# A helical minibinder on Schistosoma japonicum thioredoxin

The surface this binder covers on Schistosoma japonicum thioredoxin is a patch of loops and a helix, with an exposed tryptophan at one side and charged residues around its rim.

Target sequence: MNNLYYLRSNDELKALIKDETTLIIVDFFAMWCSPCRMIAPKFEELSKKYPAIFVKIDVDEFKVNKSETIETALQYDIEAVPTYVAIKGGQIVDVIVGASIENVEDMIKRWI

The starting design, 80 residues long: NRFEKAKRFVSNIFYQWMGYLLELGEENGVDVKKTVEEEFDEFKRLMAEAEAKQSINDLVDIFEAGVEFGRALAAEILAQ

A model of the two together, with the target as the first chain:
Amino acid sequence: MNNLYYLRSNDELKALIKDETTLIIVDFFAMWCSPCRMIAPKFEELSKKYPAIFVKIDVDEFKVNKSETIETALQYDIEAVPTYVAIKGGQIVDVIVGASIENVEDMIKRWI
Amino acid sequence: NRFEKAKRFVSNIFYQWMGYLLELGEENGVDVKKTVEEEFDEFKRLMAEAEAKQSINDLVDIFEAGVEFGRALAAEILAQ
Repeated sequence: MNNLYYLRSNDELKALIKDETTLIIVDFFAMWCSPCRMIAPKFEELSKKYPAIFVKIDVDEFKVNKSETIETALQYDIEAVPTYVAIKGGQIVDVIVGASIENVEDMIKRWI
Repeated sequence: NRFEKAKRFVSNIFYQWMGYLLELGEENGVDVKKTVEEEFDEFKRLMAEAEAKQSINDLVDIFEAGVEFGRALAAEILAQ
């Protein structure tokens, strides 16, 4: 089963996290980001390999609330793309900055 | 500090956008150096104003303007 979800808002992410105990891996990306595009297929492969919830959020999203992306960056301490955030038990437990699939997989192994 | 964190995010994303546009122009044989330099100058001016005011709302506006510029220029480059 595919556990890879595209979310468009911080509210959707908050709703997903609420009462969820399964490891959630959030990929904050942008379509113009070349490293993000190169790693995206590998991230999808990981979503088929591990029993975690995989989420992709496009940081250029500005449709409903102009401050939405900035609020998300502040909440999850994001300074660049791509950034991968591990959430478990409603808490941020780890962060990987940059397009290293090896570091992302190591993070998944640590927290799954 | 919330303002400083937001400033770093907006700056970092803007620089990544401008780097992408320069590479995209080069790959497609379109010279965008002047256009990118003009946007970078405007960005620096607006960021200085936002910092003087400590205004996160100004940072939001700057971020969104950068995204709109980047999308428009990328589309223009690819249409060549």

The binder's helix 1 runs from the target's Ile70 and Ala73, past the loop holding Glu79, to Trp32. Its helix 3 lies against the target's Asp60, Lys66 and Ile70. Every structure and effect described here comes from computation rather than measurement. Each candidate mutates the running best, initially the starting design, and is compared with it.

## Helix 1 and the target's loops

The first candidate combines Phe9→Tyr, Asn12→Tyr and Tyr20→Phe, and is predicted to be about an equivalent binder. In the starting design, these helix 1 residues meet the target's Ile70 region, Glu79 and Trp32, respectively. The mutant cannot be placed reliably on the target, so the tie says little about any one side chain. The starting design stays.

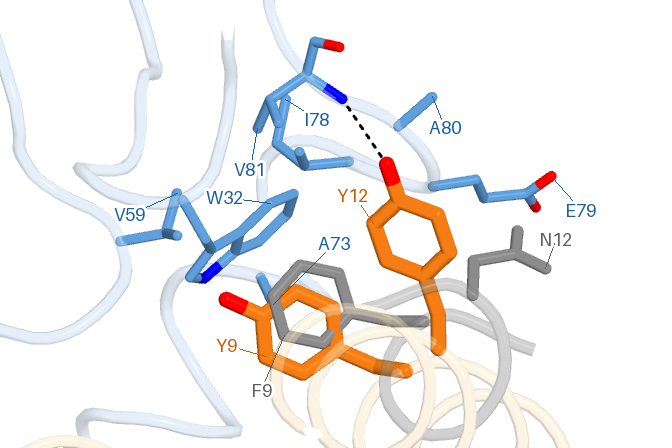
Phe9→Tyr and Asn12→Tyr near the target's Trp32, Ile78 and Glu79, with old side chains gray, new ones orange and target residues blue. The close-ups each come from a single predicted structure, whose polar contacts are dashed; a bond that most other predictions lack is treated as absent in the text.

With Trp17→Arg, the interface is likely far better than that of the running best. The tryptophan lies against the target's Trp32. Arginine keeps that contact and adds a salt bridge to the target's Asp60, probably because its flat, charged tip suits both an aromatic ring and a carboxylate. The binder's Glu64 also gains a salt bridge with the target's Lys63. This becomes the running best.

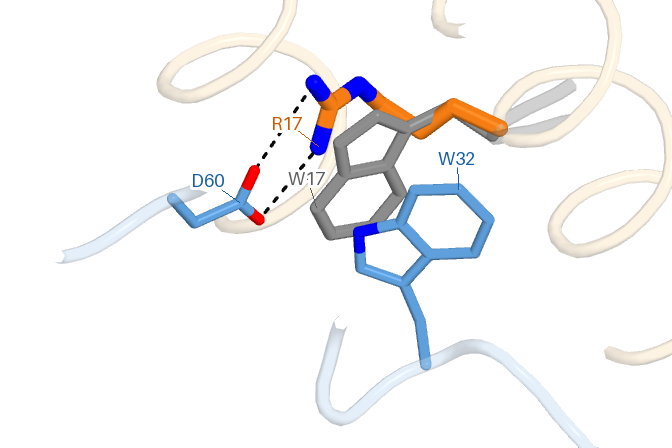
Trp17→Arg beside the target's Trp32 and Asp60.

## Helix 3 and the middle of the binding face

Predicted affinity after Arg71→Ser is about unchanged. This helix 3 arginine forms a salt bridge with the target's Glu61 but also sits near the target's positive Lys63. Serine makes no lasting contact, so an attraction and a repulsion may disappear together. Arg71 stays.

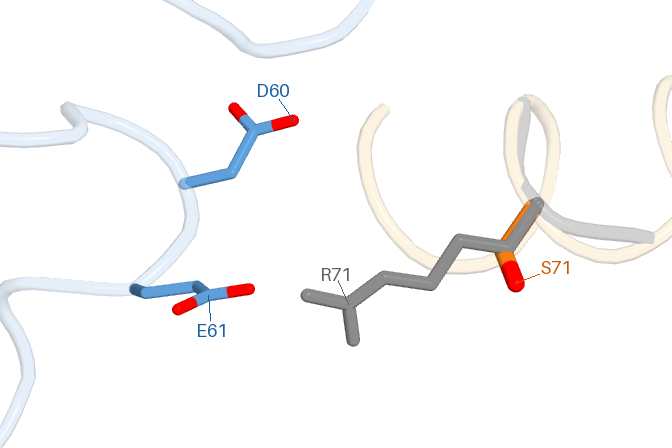
Arg71→Ser near the target's Asp60 and Glu61.

With Val60→Ile installed, the binder is expected to prove roughly equivalent. Both side chains rest on the target's Lys66, Ser67 and Ile70. Isoleucine shares valine's branch at the beta carbon, and its extra carbon finds no new partner. Valine is kept.

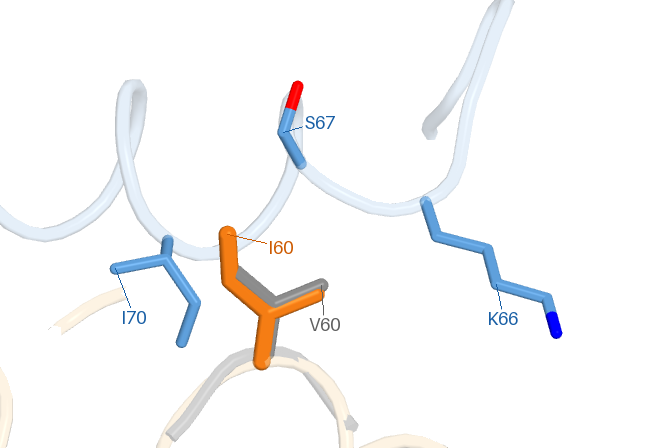
Val60→Ile against the target's Lys66, Ser67 and Ile70.

The interface with Arg71→Asn is likely on a par with the running best. Like serine, the short, neutral asparagine gives up both the bridge to the target's Glu61 and the proximity to its Lys63. Arginine remains, though its net contribution here appears small.

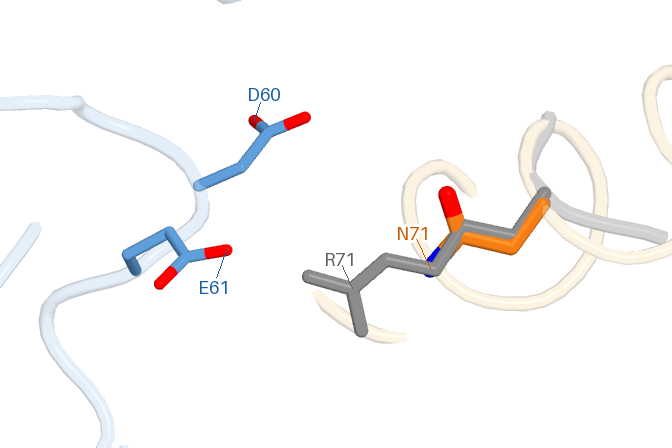
Arg71→Asn near the target's Asp60 and Glu61.

After Ile13→Ala, predicted affinity is greatly reduced. On helix 1, isoleucine reaches the target's Trp32, Ala80 and Val81, whereas alanine reaches only Trp32. The binder's Gln16 also loses its hydrogen bond to the backbone of the target's Val81. New contacts from the binder's Lys5 and Phe9 do not compensate, which suggests that hydrophobic bulk at position 13 seats the helix. Ile13 stays.

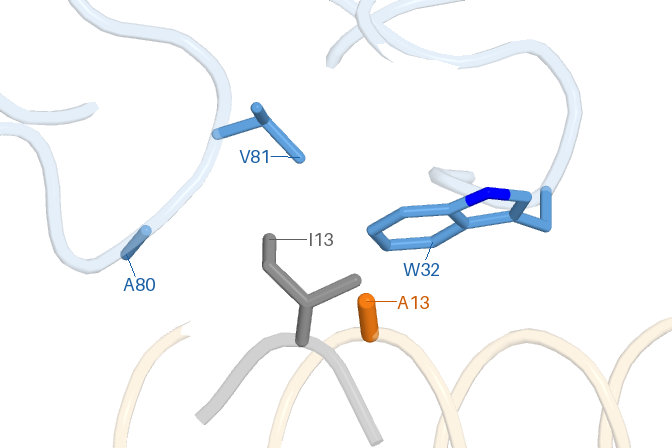
Ile13→Ala among the target's Trp32, Ala80 and Val81.

With Glu49→Lys, Phe63→Tyr and Val67→Lys installed, the binder is predicted to be superior. Tyrosine keeps the ring's contacts with the target's Thr69 and Ile70 and adds a hydrogen bond to its Asp60. Lys67 lies against that aspartate, as valine does, and also hydrogen-bonds to its backbone. Position 49, on helix 2, has no stable target contact either way.

Meanwhile, the binder's Glu64 and Arg71 lose their salt bridges, and Arg71 is no longer close to the target's Lys63. The new hydrogen bonds plausibly explain the gain, but no single mutation can be credited. All three are carried forward.

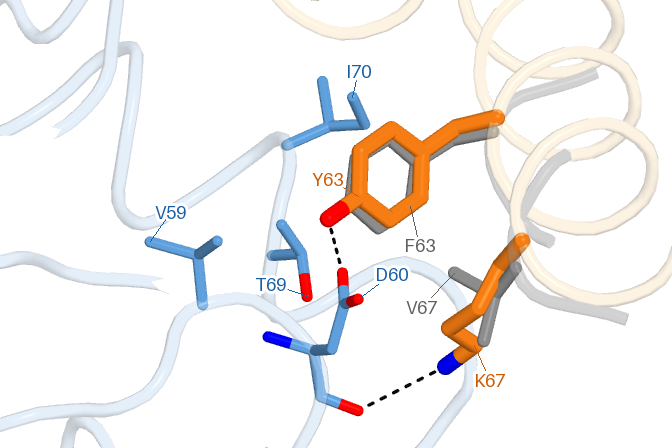
Phe63→Tyr and Val67→Lys near the target's Asp60, Thr69 and Ile70.

## Helix 1 between the target's Trp32 and Leu74

With Arg17→Glu, the interface is likely worse than that of the running best. Glutamate cannot pair with the target's Asp60, and the binder shifts. Glu17 still touches the target's Trp32 and now also meets Cys33 and hydrogen-bonds to Ser34. Other contacts form too, but the binder's Phe9, Ile13 and Gln16 lose the target's Thr69, Ala80 and Trp32, respectively. The exchange appears to be a poor one, and Arg17 stays.

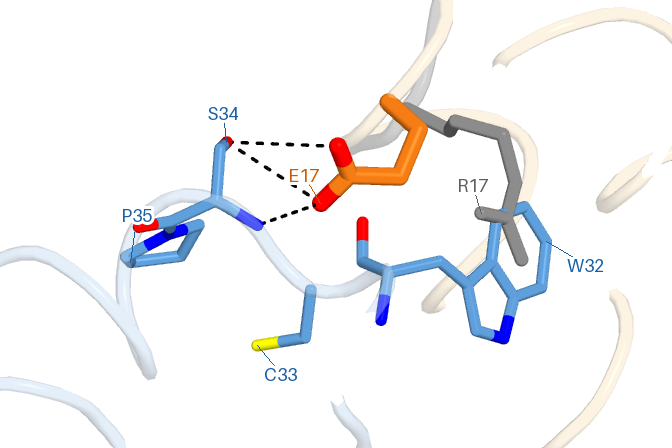
Arg17→Glu by the target's Trp32, Cys33, Ser34 and Pro35, with the old binder laid onto the new pose.

Affinity after Lys5→Arg is computed to be essentially unchanged. Lysine only grazes the target's Leu74 and Asp77. Arginine lies against Leu74, hydrogen-bonds to its backbone and forms a salt bridge with Asp77. These added contacts bring no evident benefit, perhaps because polar groups at a rim already interact well with water. Lys5 is kept.

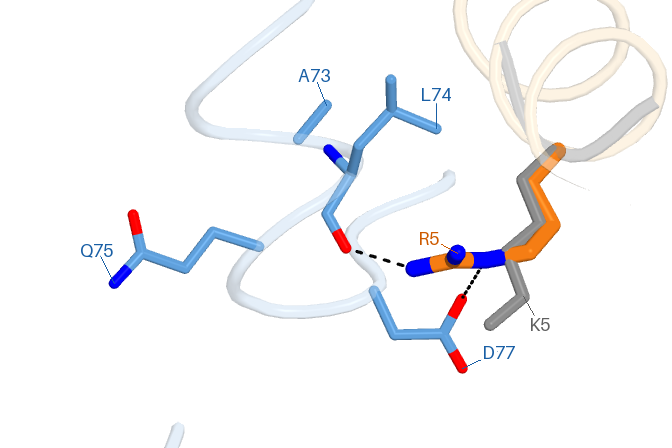
Lys5→Arg near the target's Leu74 and Asp77.

With Phe9→Arg installed, the binder is expected to prove far inferior. Phenylalanine nestles among the target's Thr69, Ile70, Ala73, Ile78 and Glu79, while the mutant has no dependable placement. Putting a charge into this largely nonpolar hollow is probably costly, even with a glutamate nearby. Phe9 stays.

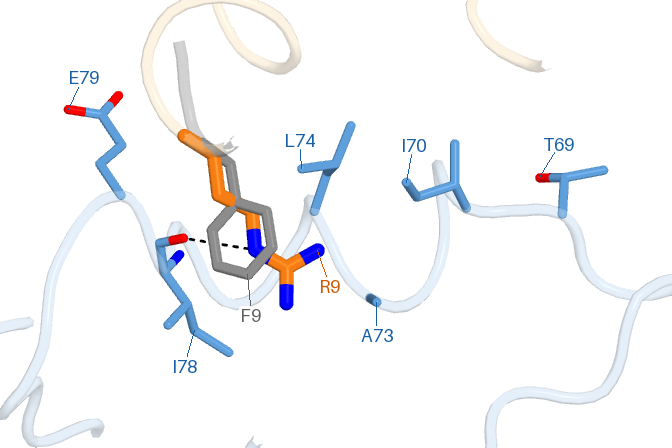
Phe9→Arg near the target's Ile70, Ala73, Ile78 and Glu79.

Combining Phe9→Arg, Ile13→Ser and Gln16→Pro gives an interface that is likely far worse, and no trustworthy model of the complex. Two hydrophobic side chains become polar, and proline, which disrupts helices, replaces the glutamine bonded to the backbone of the target's Val81. Arg9 alone already causes a large predicted loss, so the cost of the other two is unknown. None is kept.

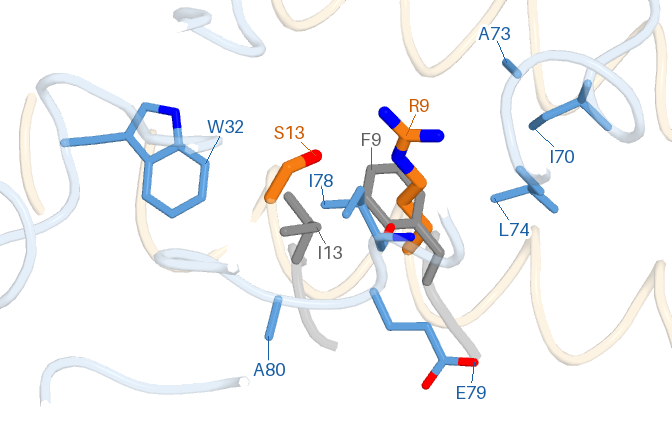
Phe9→Arg and Ile13→Ser near the target's Trp32, Ile70, Ile78 and Ala80.

After Ala6→Gly, Phe9→Tyr and Tyr63→His, predicted affinity is reduced. Glycine retains only a trace of alanine's contact with the target's Leu74. Tyr9 occupies the same hollow as phenylalanine but misses the target's Thr69. On helix 3, His63 still meets the target's Thr69 and Ile70 but lacks the hydrogen bond to Asp60. Any of these losses could matter, and the set is dropped.

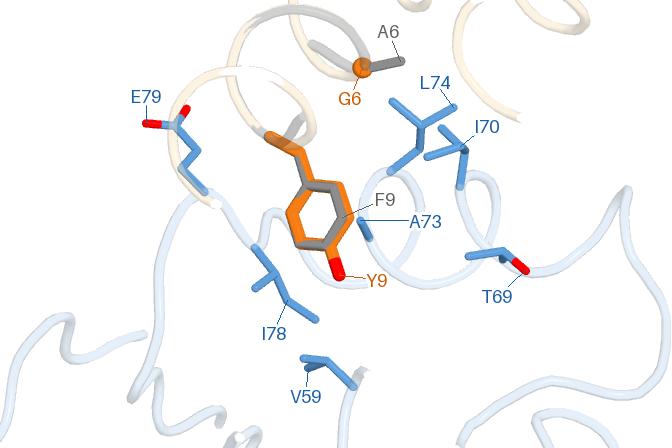
Phe9→Tyr and Ala6→Gly near the target's Thr69, Ile70, Ala73 and Leu74.

With Arg17→Lys installed, the binder is predicted to be far inferior. Lysine keeps the positive charge and the contact with the target's Trp32, but the salt bridge to Asp60 disappears. Arginine's longer reach and broader tip may be what let it serve both partners. The contacts do not explain why lysine seems to cost more than glutamate. Arg17 is retained.

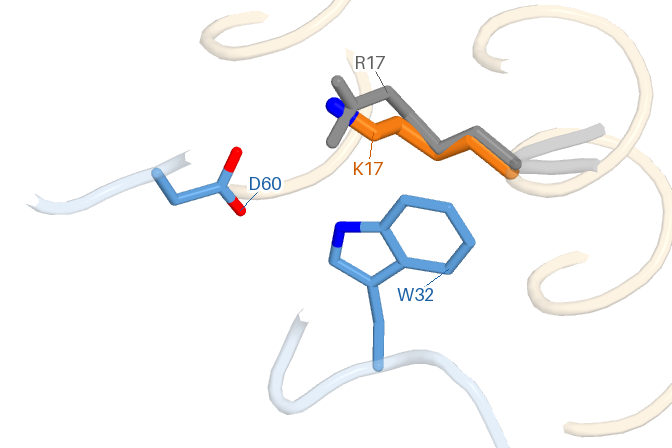
Arg17→Lys beside the target's Trp32 and Asp60.

With Lys5→Pro, Phe9→Tyr and Glu64→Pro, the interface is likely far worse than that of the running best. The binder's position is too uncertain to tell what becomes of its contacts, including that of Glu64 with the target's Lys66. A proline in each binding helix could distort both, although the tyrosine's share cannot be separated out. The running best stands.

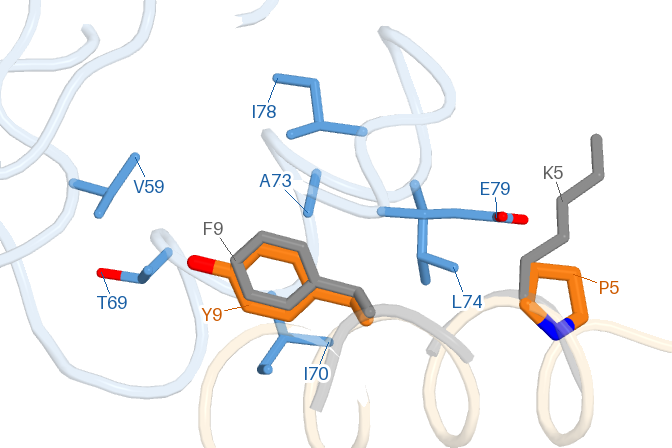
Phe9→Tyr and Lys5→Pro near the target's Ile70, Leu74 and Ile78.

## Helix 3 along the target's Lys66 and Glu61

Predicted affinity after Glu64→Asp is reduced. Both acids lie against the target's Lys66, so the contacts offer no clear explanation. Aspartate is shorter and less favorable in helices, and may hold its charge in a less suitable place. Glu64 stays.

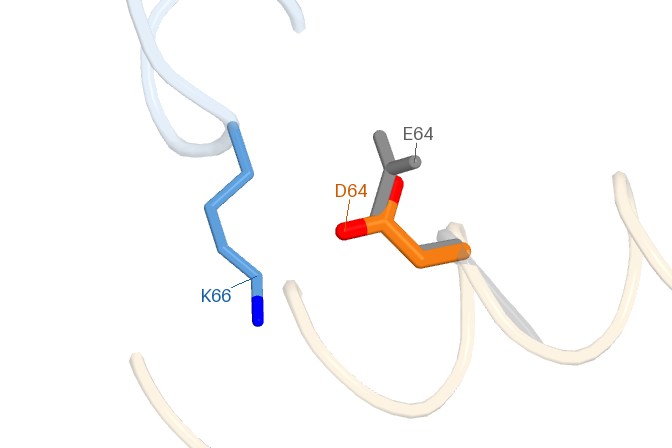
Glu64→Asp beside the target's Lys66.

With Glu64→Asn installed, the binder is expected to prove about equivalent. Asparagine trades packing against the target's Lys66 for a hydrogen bond to that residue's backbone. Because it is as short as aspartate and uncharged, neither length nor negative charge seems essential here. Glutamate is kept.

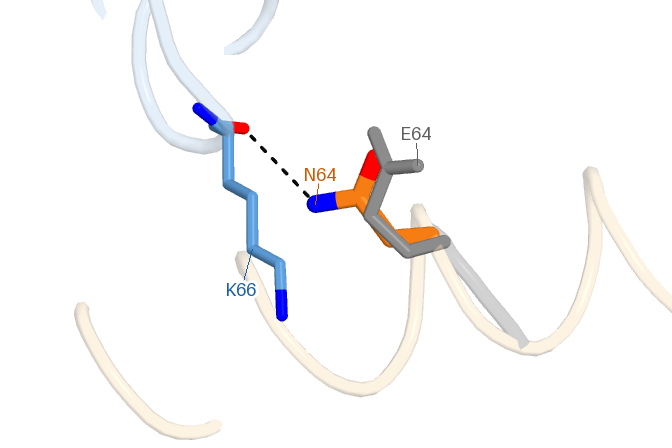
Glu64→Asn beside the target's Lys66.

The interface with Lys5→Arg, Asn12→Leu and Glu64→Gln is likely far worse than that of the running best. Arg5 engages the target's Leu74, this time without bridging to Asp77, and Gln64 still meets the target's Lys66. Leu12 touches the target's Glu79, but its side chain cannot make asparagine's hydrogen bond to the backbone there. Since Arg5 alone makes little difference, that lost bond is a reasonable suspect, though Leu12 is not tested in isolation. All three are discarded.

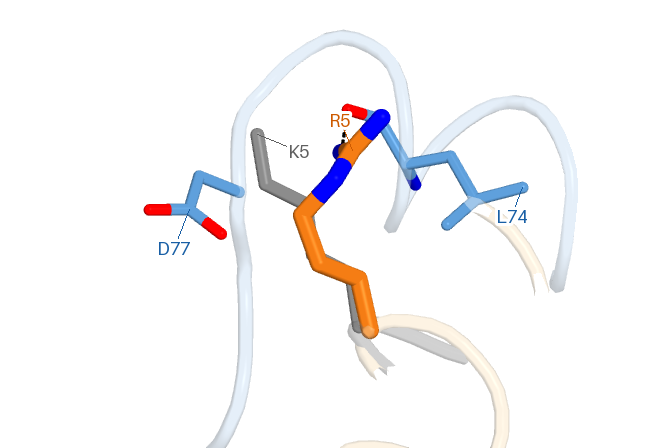
Lys5→Arg near the target's Leu74 and Asp77.

After Ala74→Glu, predicted affinity is improved. Neither side chain makes a persistent contact with the target. However, the binder's Arg71, one helical turn away, regains its salt bridge with the target's Glu61 and adds a hydrogen bond to the backbone of the target's Asp60. Glutamate may help orient the arginine, so the benefit is probably indirect. This becomes the running best.

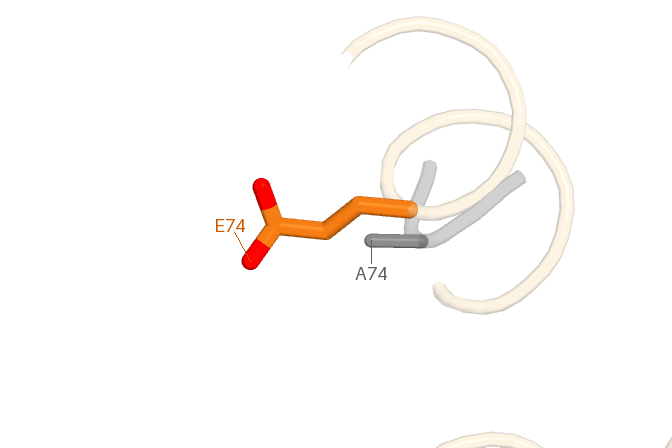
Ala74→Glu, with no target residue close enough to be drawn.

With Val60→Leu installed, the binder is expected to prove far inferior. Leucine keeps the target's Ile70 but loses Lys66 and Ser67. Elsewhere, the binder's Ala6 leaves the target's Leu74, its Tyr63 leaves Ile70, and its Arg71 loses the backbone hydrogen bond. Isoleucine is tolerated in an earlier running best, so the trouble is probably shape: leucine branches farther from the backbone. Valine stays.

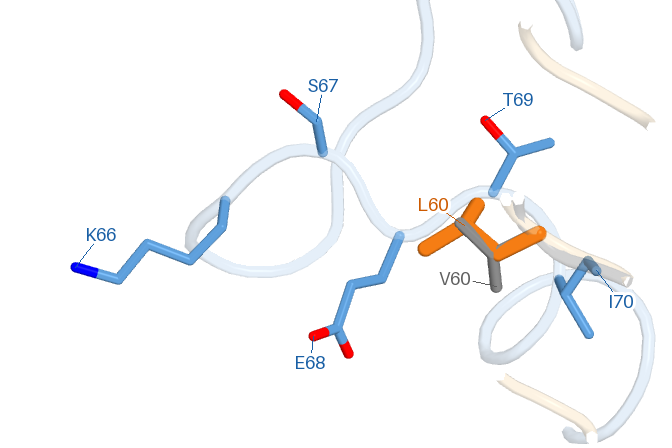
Val60→Leu beside the target's Lys66, Ser67 and Ile70.

## The interface as a whole

The overall best design carries Trp17→Arg, Glu49→Lys, Phe63→Tyr, Val67→Lys and Ala74→Glu. Its interface is modelled with confidence, and it is predicted to bind far better than the starting design.

Final sequence: NRFEKAKRFVSNIFYQRMGYLLELGEENGVDVKKTVEEEFDEFKRLMAKAEAKQSINDLVDIYEAGKEFGRALEAEILAQ

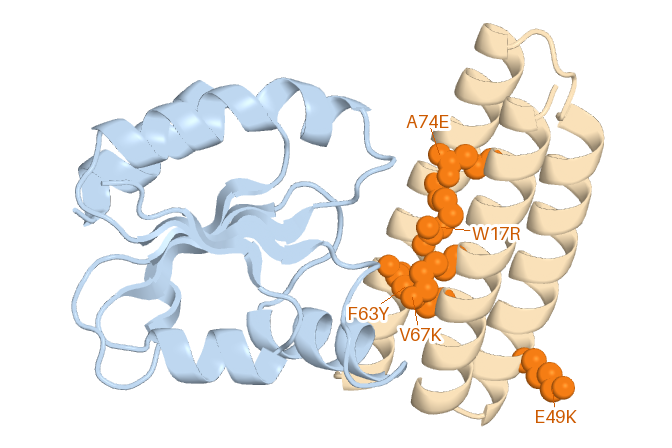
The final complex, with the target pale blue, the binder pale orange and side chains that differ from the start as orange spheres.

The predictions favor a hydrophobic center built from the binder's Phe9 in the hollow by the target's Ile70 and Ile78, Ile13 against the target's Trp32, Ala80 and Val81, and a beta-branched valine or isoleucine at binder position 60. The binder's Asn12 and Gln16 add hydrogen bonds to the backbone of the target's Glu79 and Val81, though their separate value is untested.

Around the target's Asp60, the predictions favor hydrogen-bond donors. Arginine at binder position 17 has the clearest support, pairing with that aspartate while lying against the target's Trp32. The binder's Tyr63 and Lys67 are supported only as part of a group, and its Glu74 seems to help through Arg71. Binder positions 5 and 64 allow some choice.

The predictions argue against arginine at binder position 9, alanine at 13, lysine or glutamate at 17, leucine at 60 and aspartate at 64, and more tentatively against prolines in the binding helices. On this surface, keeping a side chain's charge or hydrophobicity is not enough, because its shape and reach must also fit.